# Tuning a minibinder against a Cryobacterium monooxygenase

The starting design was an 86-residue helical minibinder, lying against a mostly helical face of an antibiotic biosynthesis monooxygenase from Cryobacterium. Every structure and outcome described here was predicted computationally, and none was tested in the lab.

Target (possibly one domain of the protein): MLEYTTFFWSVKVCQIDYAQPISRDLNLFGALVPITAFLDIHVKPESLAEAPDVIHDTLLATRAFDGCLGVDVLVDTEDPTHFVLVEKWISLDHDTAYRTYRAGPGKSSLGTILSGTPVLTKFEIATDI

Starting binder: QRGRPLTPTEQLMLENPEKGFRRKIEERIEWKAEHARSLLRRGFSPEELKKLFYQAIKNSDIYTPEEREALLENLDRWLDEVIASQ

Predicted complex (target, then binder):
Amino acid sequence: MLEYTTFFWSVKVCQIDYAQPISRDLNLFGALVPITAFLDIHVKPESLAEAPDVIHDTLLATRAFDGCLGVDVLVDTEDPTHFVLVEKWISLDHDTAYRTYRAGPGKSSLGTILSGTPVLTKFEIATDI
Amino acid sequence: QRGRPLTPTEQLMLENPEKGFRRKIEERIEWKAEHARSLLRRGFSPEELKKLFYQAIKNSDIYTPEEREALLENLDRWLDEVIASQ
């Protein structure tokens, strides 16, 4: 179903102001703009055999974190050391809370197998295309 | 955010440490075997895989000594099975 429905009347709508609790819940949920985050990483060649263990262990907390809608682990077809973690979040606030957790108490062992600094980029769905 | 729920293997570790340990090792082997199949498809030789997995397990900081020993003891068996199945 459509998870993100903007309904707005007059403001875009005042009519939503009268909405049933269900519509209010949907409107609240639909006002949250999902974030897709790409964590671009390179694993040290000598650590490549350990990547499944380290990534699995790291993603246990990620997938359980409030607002995580899922994570796909992609491997570059031309470079087996290059992974991209595609993370889906309910909103930017949820993503920010997760990053704060990882910068502090939730620091993981992922960094121990990487050959360089990860690159994190964040996107919204372009609803006008 | 409260701590995450325990996995079934972690829960088993609390309830029966010996079974939980065995299950953890089995899961790690399953993950590594699938990864080894992927690397074979990408052109790694059996010899390259054996060296890569041995050195990674031996030198990794993510295992307890007991886990490392169990993984190394099983390495030839499961990796030979993977190589033979390709």
């Amino acid at each position: 179903m459509l998870e993100y429905t903007t309904f707005f009347w007059s403001v875009k709508v005042c009519q939503i102001d009268y909405a049933q609790p269900i519509s209010r819940d949907l409107n609240l949920f639909g006002a949250l703009v999902p974030i897709t985050a790409f964590l671009d990483i390179h694993v040290k060649p000598e650590s490549l055999a350990e990547a499944p263990d380290v990534i699995h262990d790291t993603l246990l907390a990620t997938r359980a974190f409030d607002g995580c809608l899922g994570v796909d682990v992609l491997v570059d077809t031309e470079d087996p050391t290059h992974f991209v973690l595609v993370e889906k979040w309910i909103s930017l606030d949820h993503d920010t809370a997760y990053r704060t957790y990882r910068a502090g108490p939730g620091k993981s062992s992922l960094g121990t197998i990487l050959s360089g600094t990860p690159v994190l980029t964040k996107f919204e769905i372009a609803t006008d295309i | 955010q409260r701590g995450r729920p325990l996995t079934p293997t972690e829960q088993l570790m609390l309830e029966n440490p010996e079974k939980g340990f065995r299950r953890k090792i089995e899961e790690r082997i399953e993950w590594k075997a699938e990864h080894a199949r992927s690397l074979l498809r990408r052109g790694f030789s059996p010899e390259e895989l054996k060296k890569l997995f041995y050195q990674a397990i031996k030198n990794s900081d993510i295992y307890t000594p007991e886990e490392r020993e169990a993984l190394l003891e099983n390495l030839d068996r499961w990796l030979d099975e993977v190589i033979a199945s390709q």

The binder's second helix ran along the target, with R28, W31 and K32 gathered around the target's D53, and H35 hydrogen-bonded to the backbone of the target's L48. The third helix rested on the target's A49. The loops on either side of that helix reached the target's D76 and P80 in one direction and its E50 and V54 in the other, while the binder's N-terminal tail lay across target residues L60 and A61.

Each round edited the incumbent, the best design up to that point, and was judged against it.

## The acidic patch and the loop after helix 3

Round 1 combined R28P/S60D. On helix 2, R28 had formed salt bridges with the target's D53 and D57, while the loop residue S60 had touched the target's E50. Predicted affinity was far lower, and the variant could not be placed on the target with confidence. Either edit could have been responsible: proline removes a positive charge and disrupts a helix, and aspartate brings a negative charge to an already acidic surface.

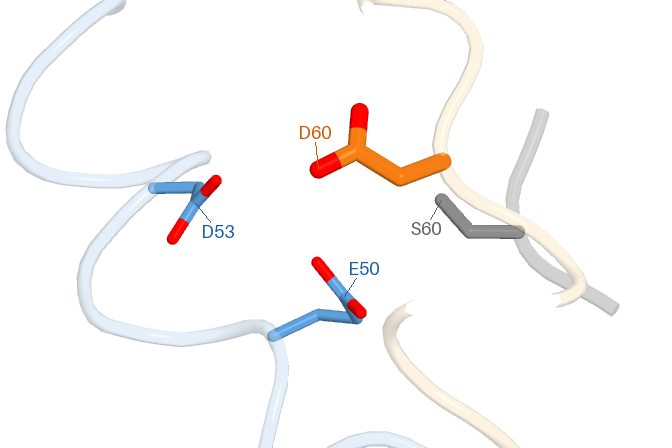
S60D near target E50 and D53, overlaid on the earlier design's pose, with the old side chain gray, the new one orange and target residues blue. These views use one predicted model apiece and draw its polar contacts as dashes; the discussion ignores those that don't recur across predictions.

In round 2, I62K changed a residue in the same loop that had rested against the target's V54. The variant was superior by the score and became the incumbent. K62 still lay against V54, but also touched the target's D53 and formed a salt bridge with its D57, while binder S60 lost contact with target E50. Lysine probably suited the spot because its hydrocarbon stem can cover a valine while its charged tip reaches an acid.

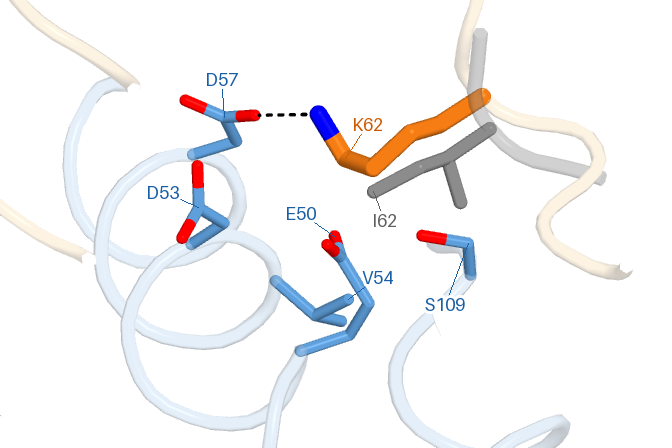
I62K with target E50, D53, V54 and D57.

## Outlying contacts and the face of helix 3

Round 3 brought R42M/A56P. At the end of helix 2, R42 had hydrogen-bonded to the backbone of the target's D76 and touched its P80; on helix 3, A56 had sat against the target's E50. The pair was far inferior by the score, with no reliable bound arrangement. Methionine cannot donate arginine's side-chain hydrogen bond and proline may have distorted helix 3, but the two effects could not be separated.

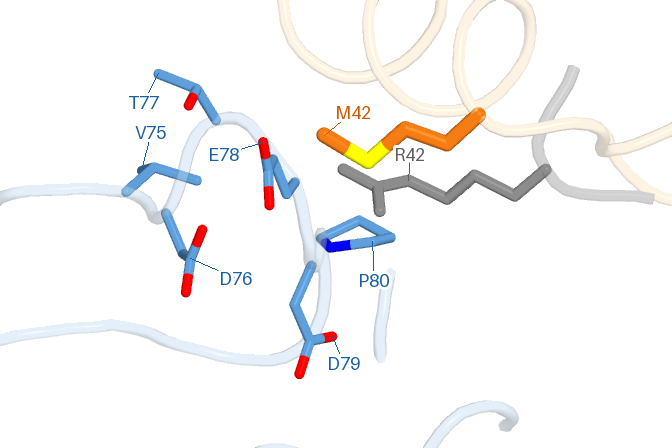
R42M beside the target stretch from V75 to P80.

P5N, in round 4, replaced a tail proline that had only grazed the target's A64. Predicted affinity fell sharply, and the complex became uncertain. So faint a contact does not explain the loss, although proline's rigidity may have helped hold the tail in shape.

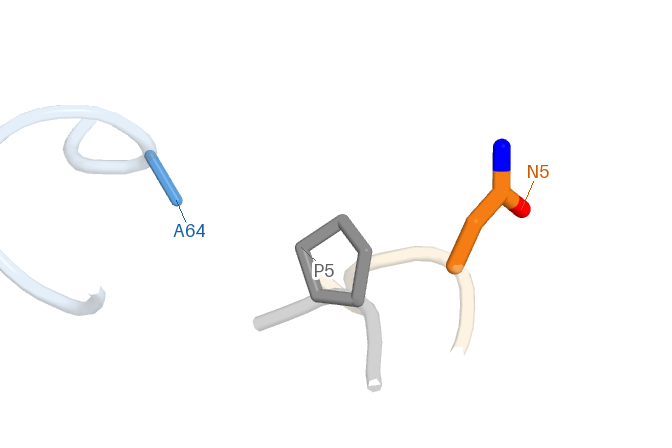
P5N near target A64, overlaid on the earlier design's pose.

Round 5 tried A56Y alone, at the helix 3 alanine facing the target's E50. This design was much inferior by the score and had no dependable docking position. A likely reading is that the helix approaches the target too closely here to accommodate an aromatic ring.

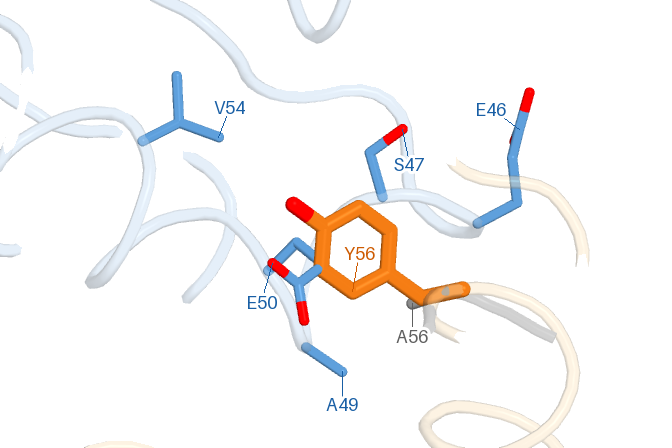
A56Y overlaid on the earlier design's pose, with target E46, S47, A49, E50 and V54.

## Helix 2 and the side chains around it

Round 6 made the edit K32R on helix 2, where the lysine had formed salt bridges with the target's E50 and D53. Predicted affinity was much lower. R32 kept the bridge to D53 but not the one to E50. Binder H35 and L39 also stopped packing against target L48, and binder K62 came off target V54. The charge was unchanged, so the broader head of arginine may have fitted poorly between the acids and shifted its neighbours.

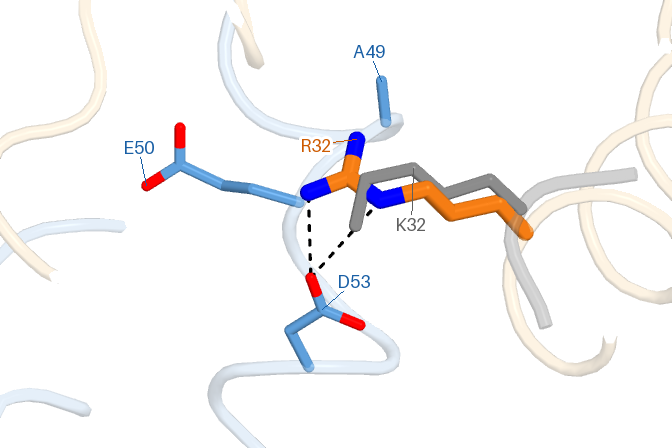
K32R with target A49, E50 and D53.

In round 7, F44S/K62M altered two loops. F44 had leaned on the target's P80, and K62 had touched the target's D53 and V54 while pairing with its D57. The result was far inferior by the score, and its placement was unresolved. Losing an aromatic contact or losing a salt bridge could each have done harm.

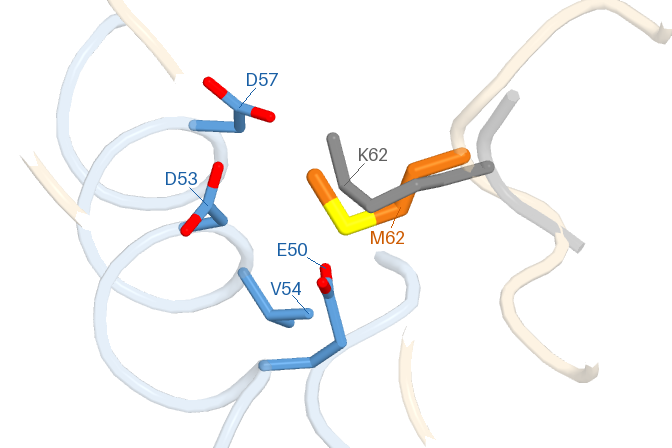
K62M overlaid on the earlier design's pose, with target E50, D53, V54 and D57.

Round 8 tested F53V, at a helix 3 phenylalanine that had pressed against the target's A49. Predicted affinity dropped steeply, and no convincing complex emerged. Valine is shorter and less comfortable in a helix, so it may have left a gap against the target or within the binder.

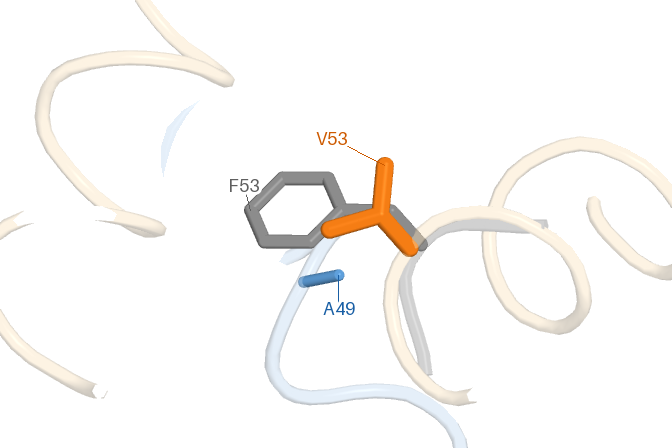
F53V near target A49, overlaid on the earlier design's pose.

W31R/K58L followed in round 9. On helix 2, W31 had lain against the target's D53 and H56, whereas K58 on helix 3 had made no consistent contact with the target. Predicted affinity was higher, and both edits were carried forward in the new incumbent. R31 kept the tryptophan's contacts, reached the target's P52, and added a salt bridge to D53 and a hydrogen bond to H56. L58 stayed clear of the target. Arginine's flat, charged head makes it the more obvious source of the gain, but an indirect contribution from L58 could not be excluded.

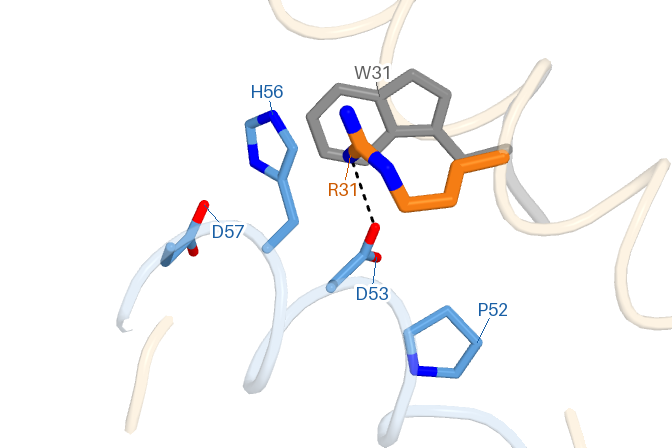
W31R with target P52, D53, H56 and D57.

## The edges of the site

Round 10 put R4W in the tail, where the arginine had rested on the target's L60. The variant was inferior by the score. W4 lay against the target's A61 and A64 instead, and binder Q1 lost its contact with target F65. The bulky ring seems to have repositioned the tail, giving up more than it gained.

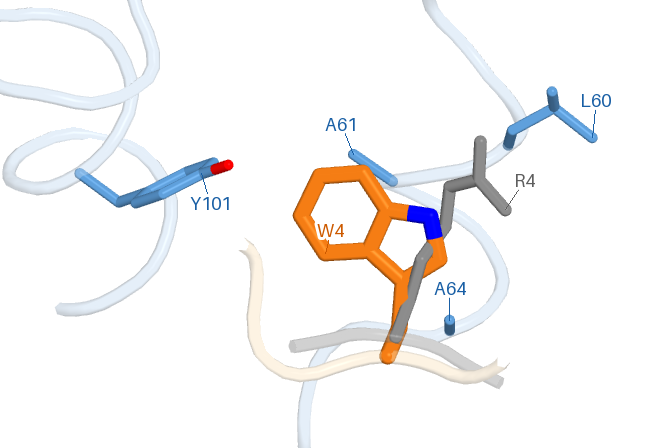
R4W with target L60, A61, A64 and Y101.

Round 11 paired R42Q/L52I. R42 had hydrogen-bonded to the backbone of target D76 and T77 and touched target P80, while L52 on helix 3 had covered target L48 and A49. Predicted affinity came out far lower. Q42 kept the bond to D76 and touched T77 and P80, but I52 only brushed its former partners.

Contacts along helix 2 shifted too. Binder R28, K32 and L39 picked up new ones, but K32 lost its bridge to target E50, and R31 and H35 no longer packed against target D53 and A49, respectively. Isoleucine's branch near the backbone may have loosened the fit, though the glutamine could share the blame.

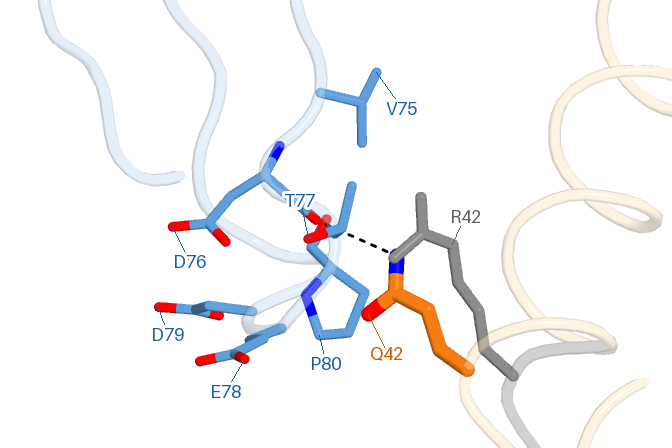
R42Q beside target residues V75 through P80.

## The middle of helix 2

In round 12, R28S replaced the arginine that had bridged the target's D53 and D57. This gave lower predicted affinity. S28 hydrogen-bonded to D53, but both salt bridges were gone, and binder R31, H35 and L39 each lost some packing. A short, neutral side chain apparently could not stand in for a long cation spanning the two acids.

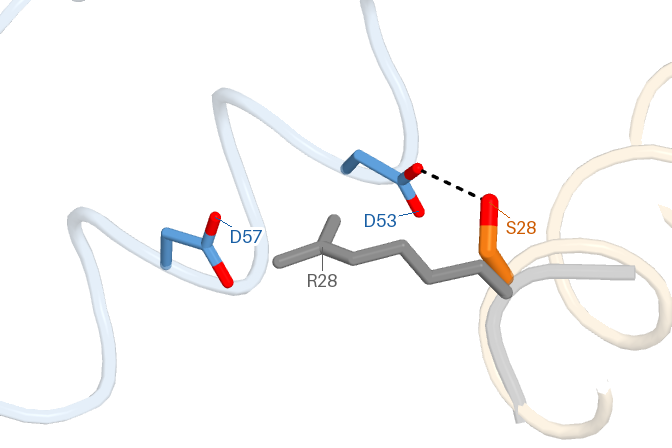
R28S with target D53 and D57.

Round 13 combined R31H/H35A. R31 had lain across target P52, D53 and H56, with a salt bridge to D53 and a hydrogen bond to H56. H35 had bonded to the backbone of target L48 and nestled against L48, A49 and P52. By the score, the variant was inferior.

H31 kept the packing and hydrogen-bonded to D53, but lacked the salt bridge and the bond to H56, while A35 reached only P52. Elsewhere, binder R28 and L39 gained contacts and Q1 lost one. Both edits removed polar interactions, so either may account for the decline.

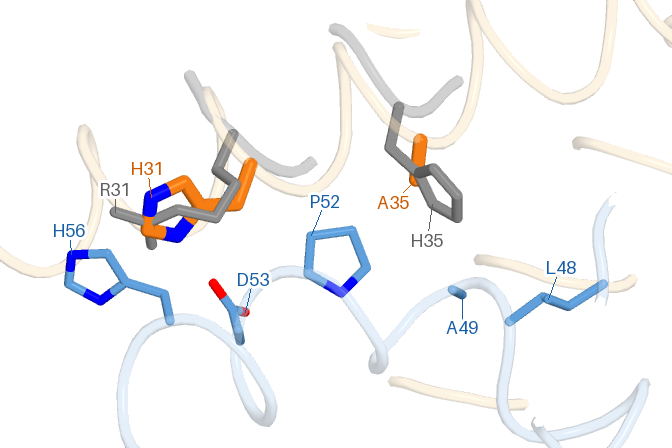
R31H/H35A with target L48, A49, P52, D53 and H56.

## Around the target's L48, A49 and P52

Round 14 tried L52M, at the helix 3 leucine covering the target's L48 and A49. The variant proved superior by the score and took over as the incumbent. M52 touched the same residues, so the contacts alone do not explain the gain. Its flexible, unbranched chain may have settled more snugly onto this nonpolar patch.

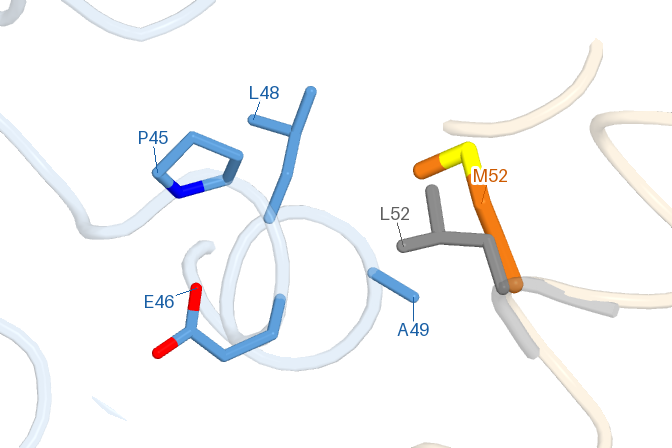
L52M with target P45, E46, L48 and A49.

Next door, round 15 made F53Y, adding a hydroxyl to the ring that sat against the target's A49. Predicted affinity was far lower. Y53 still touched A49, but binder H35 lost its hydrogen bond to the backbone of target L48. Perhaps the hydroxyl had no room or no polar partner, and disturbed the fit of the neighbouring helix.

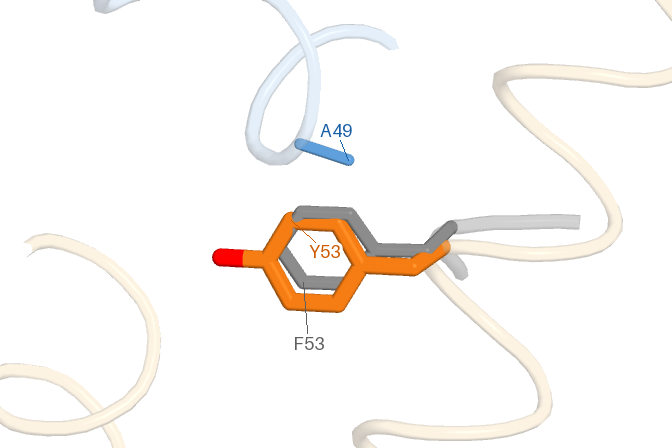
F53Y with target A49.

Round 16 made the same chemical change in a loop with F44Y, where the phenylalanine had touched the target's L48 and P80. Predicted affinity was essentially unchanged, and the incumbent kept F44. Y44 stayed on P80 without reaching L48. At this edge of the site, the hydroxyl could plausibly point into solvent.

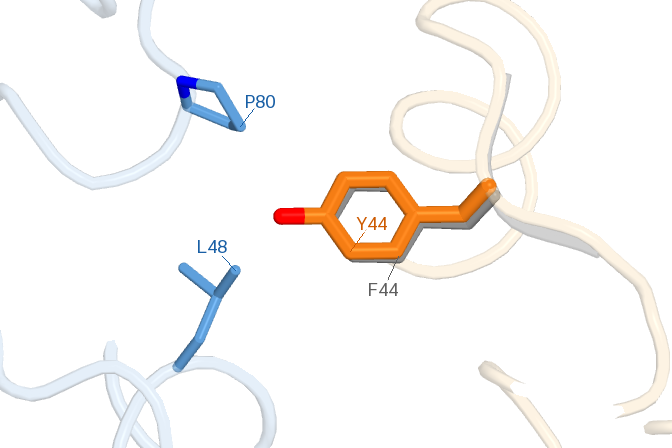
F44Y with target L48 and P80.

R31K, in round 17, exchanged the helix 2 arginine that had spanned target P52, D53 and H56, bonding to the latter two. The design was far inferior by the score, and its position on the target was uncertain. Positive charge alone was evidently not enough. Tryptophan, histidine and arginine had all packed here, and all have a flat group that lysine lacks, so shape probably mattered as well.

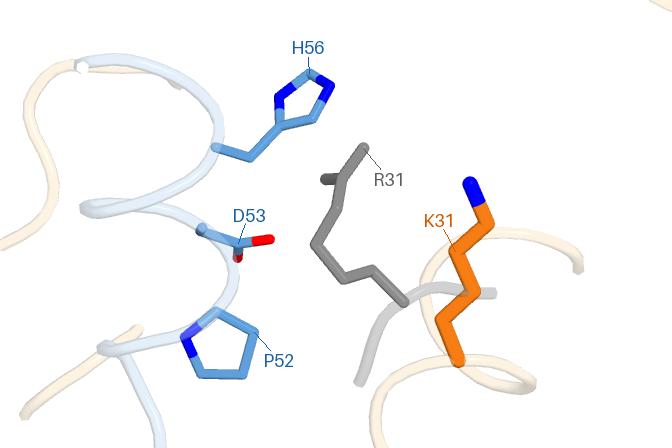
R31K with target P52, D53 and H56.

Round 18 introduced M52H, replacing the methionine that had lain over the target's L48 and A49. A large fall in predicted affinity followed. H52 only skimmed target P45 and A49, and binder A56 lost contact with target E50. A stiff, polar ring seemed a poor match for a patch that had accepted leucine and methionine.

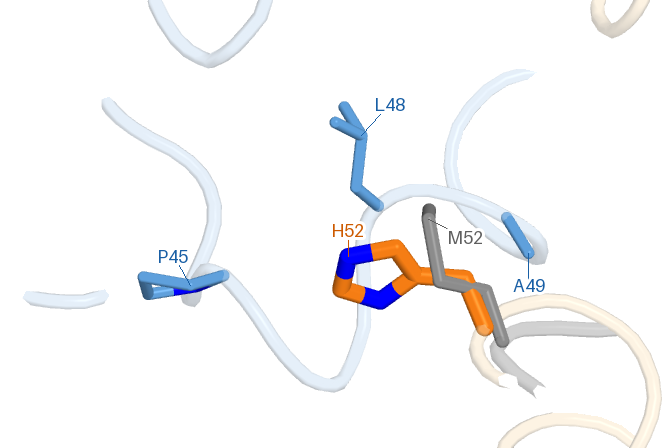
M52H with target P45, L48 and A49.

In round 19, F53G removed the side chain that had rested on the target's A49. Predicted affinity was again much lower, with no trustworthy bound structure. Glycine would leave a cavity and weaken the helix. Together with the valine and tyrosine results, this suggested a space closely fitted to phenylalanine.

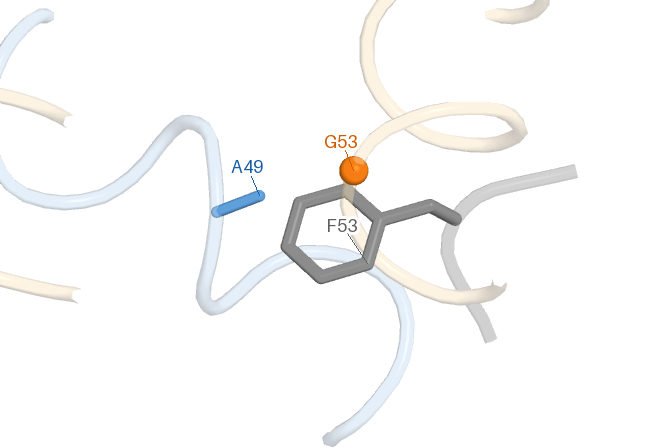
F53G with target A49.

## What this target wants

The best design overall was the incumbent from round 14, carrying W31R/L52M/K58L/I62K. It was far superior to the starting design by the score, and its interface was predicted with confidence.

Final binder: QRGRPLTPTEQLMLENPEKGFRRKIEERIERKAEHARSLLRRGFSPEELKKMFYQAILNSDKYTPEEREALLENLDRWLDEVIASQ

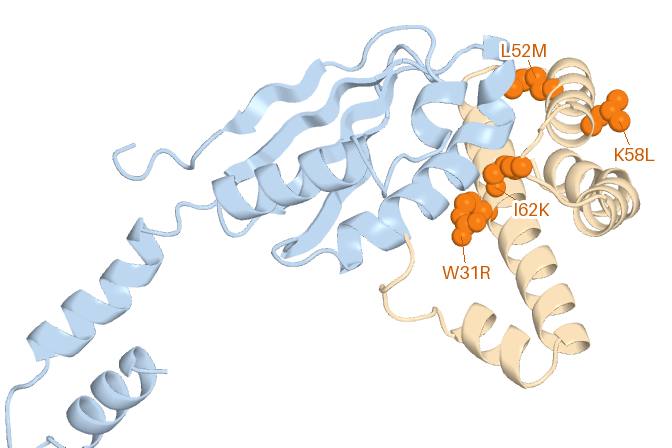
The whole final complex, with the target pale blue, the binder pale orange and the side chains that differ from the start as orange spheres.

The predictions favored long, positively charged side chains around the target's E50, D53 and D57. Binder R28 bridged D53 and D57, K32 bridged E50 and D53, and K62 paired with D57 while covering target V54. Binder R31 combined a salt bridge to D53 with packing on target P52 and H56. These cations were not interchangeable: position 31 did better with arginine, and position 32 with lysine.

At the target's L48 and A49, the predictions favored closely fitted nonpolar residues: methionine at binder position 52 and phenylalanine at 53, with a small alanine nearby at 56. Binder position 44, against target P80, accepted either phenylalanine or tyrosine. Binder H35 and R42 supplied hydrogen bonds to the target backbone at L48 and D76, though neither was edited alone, so their individual worth stayed uncertain.

The edits to avoid, by these predictions, were those that removed charge from binder position 28, put a polar ring at 52, resized the phenylalanine at 53 or added bulk at 56. Even the lightly attached tail did better with its original R4 and P5.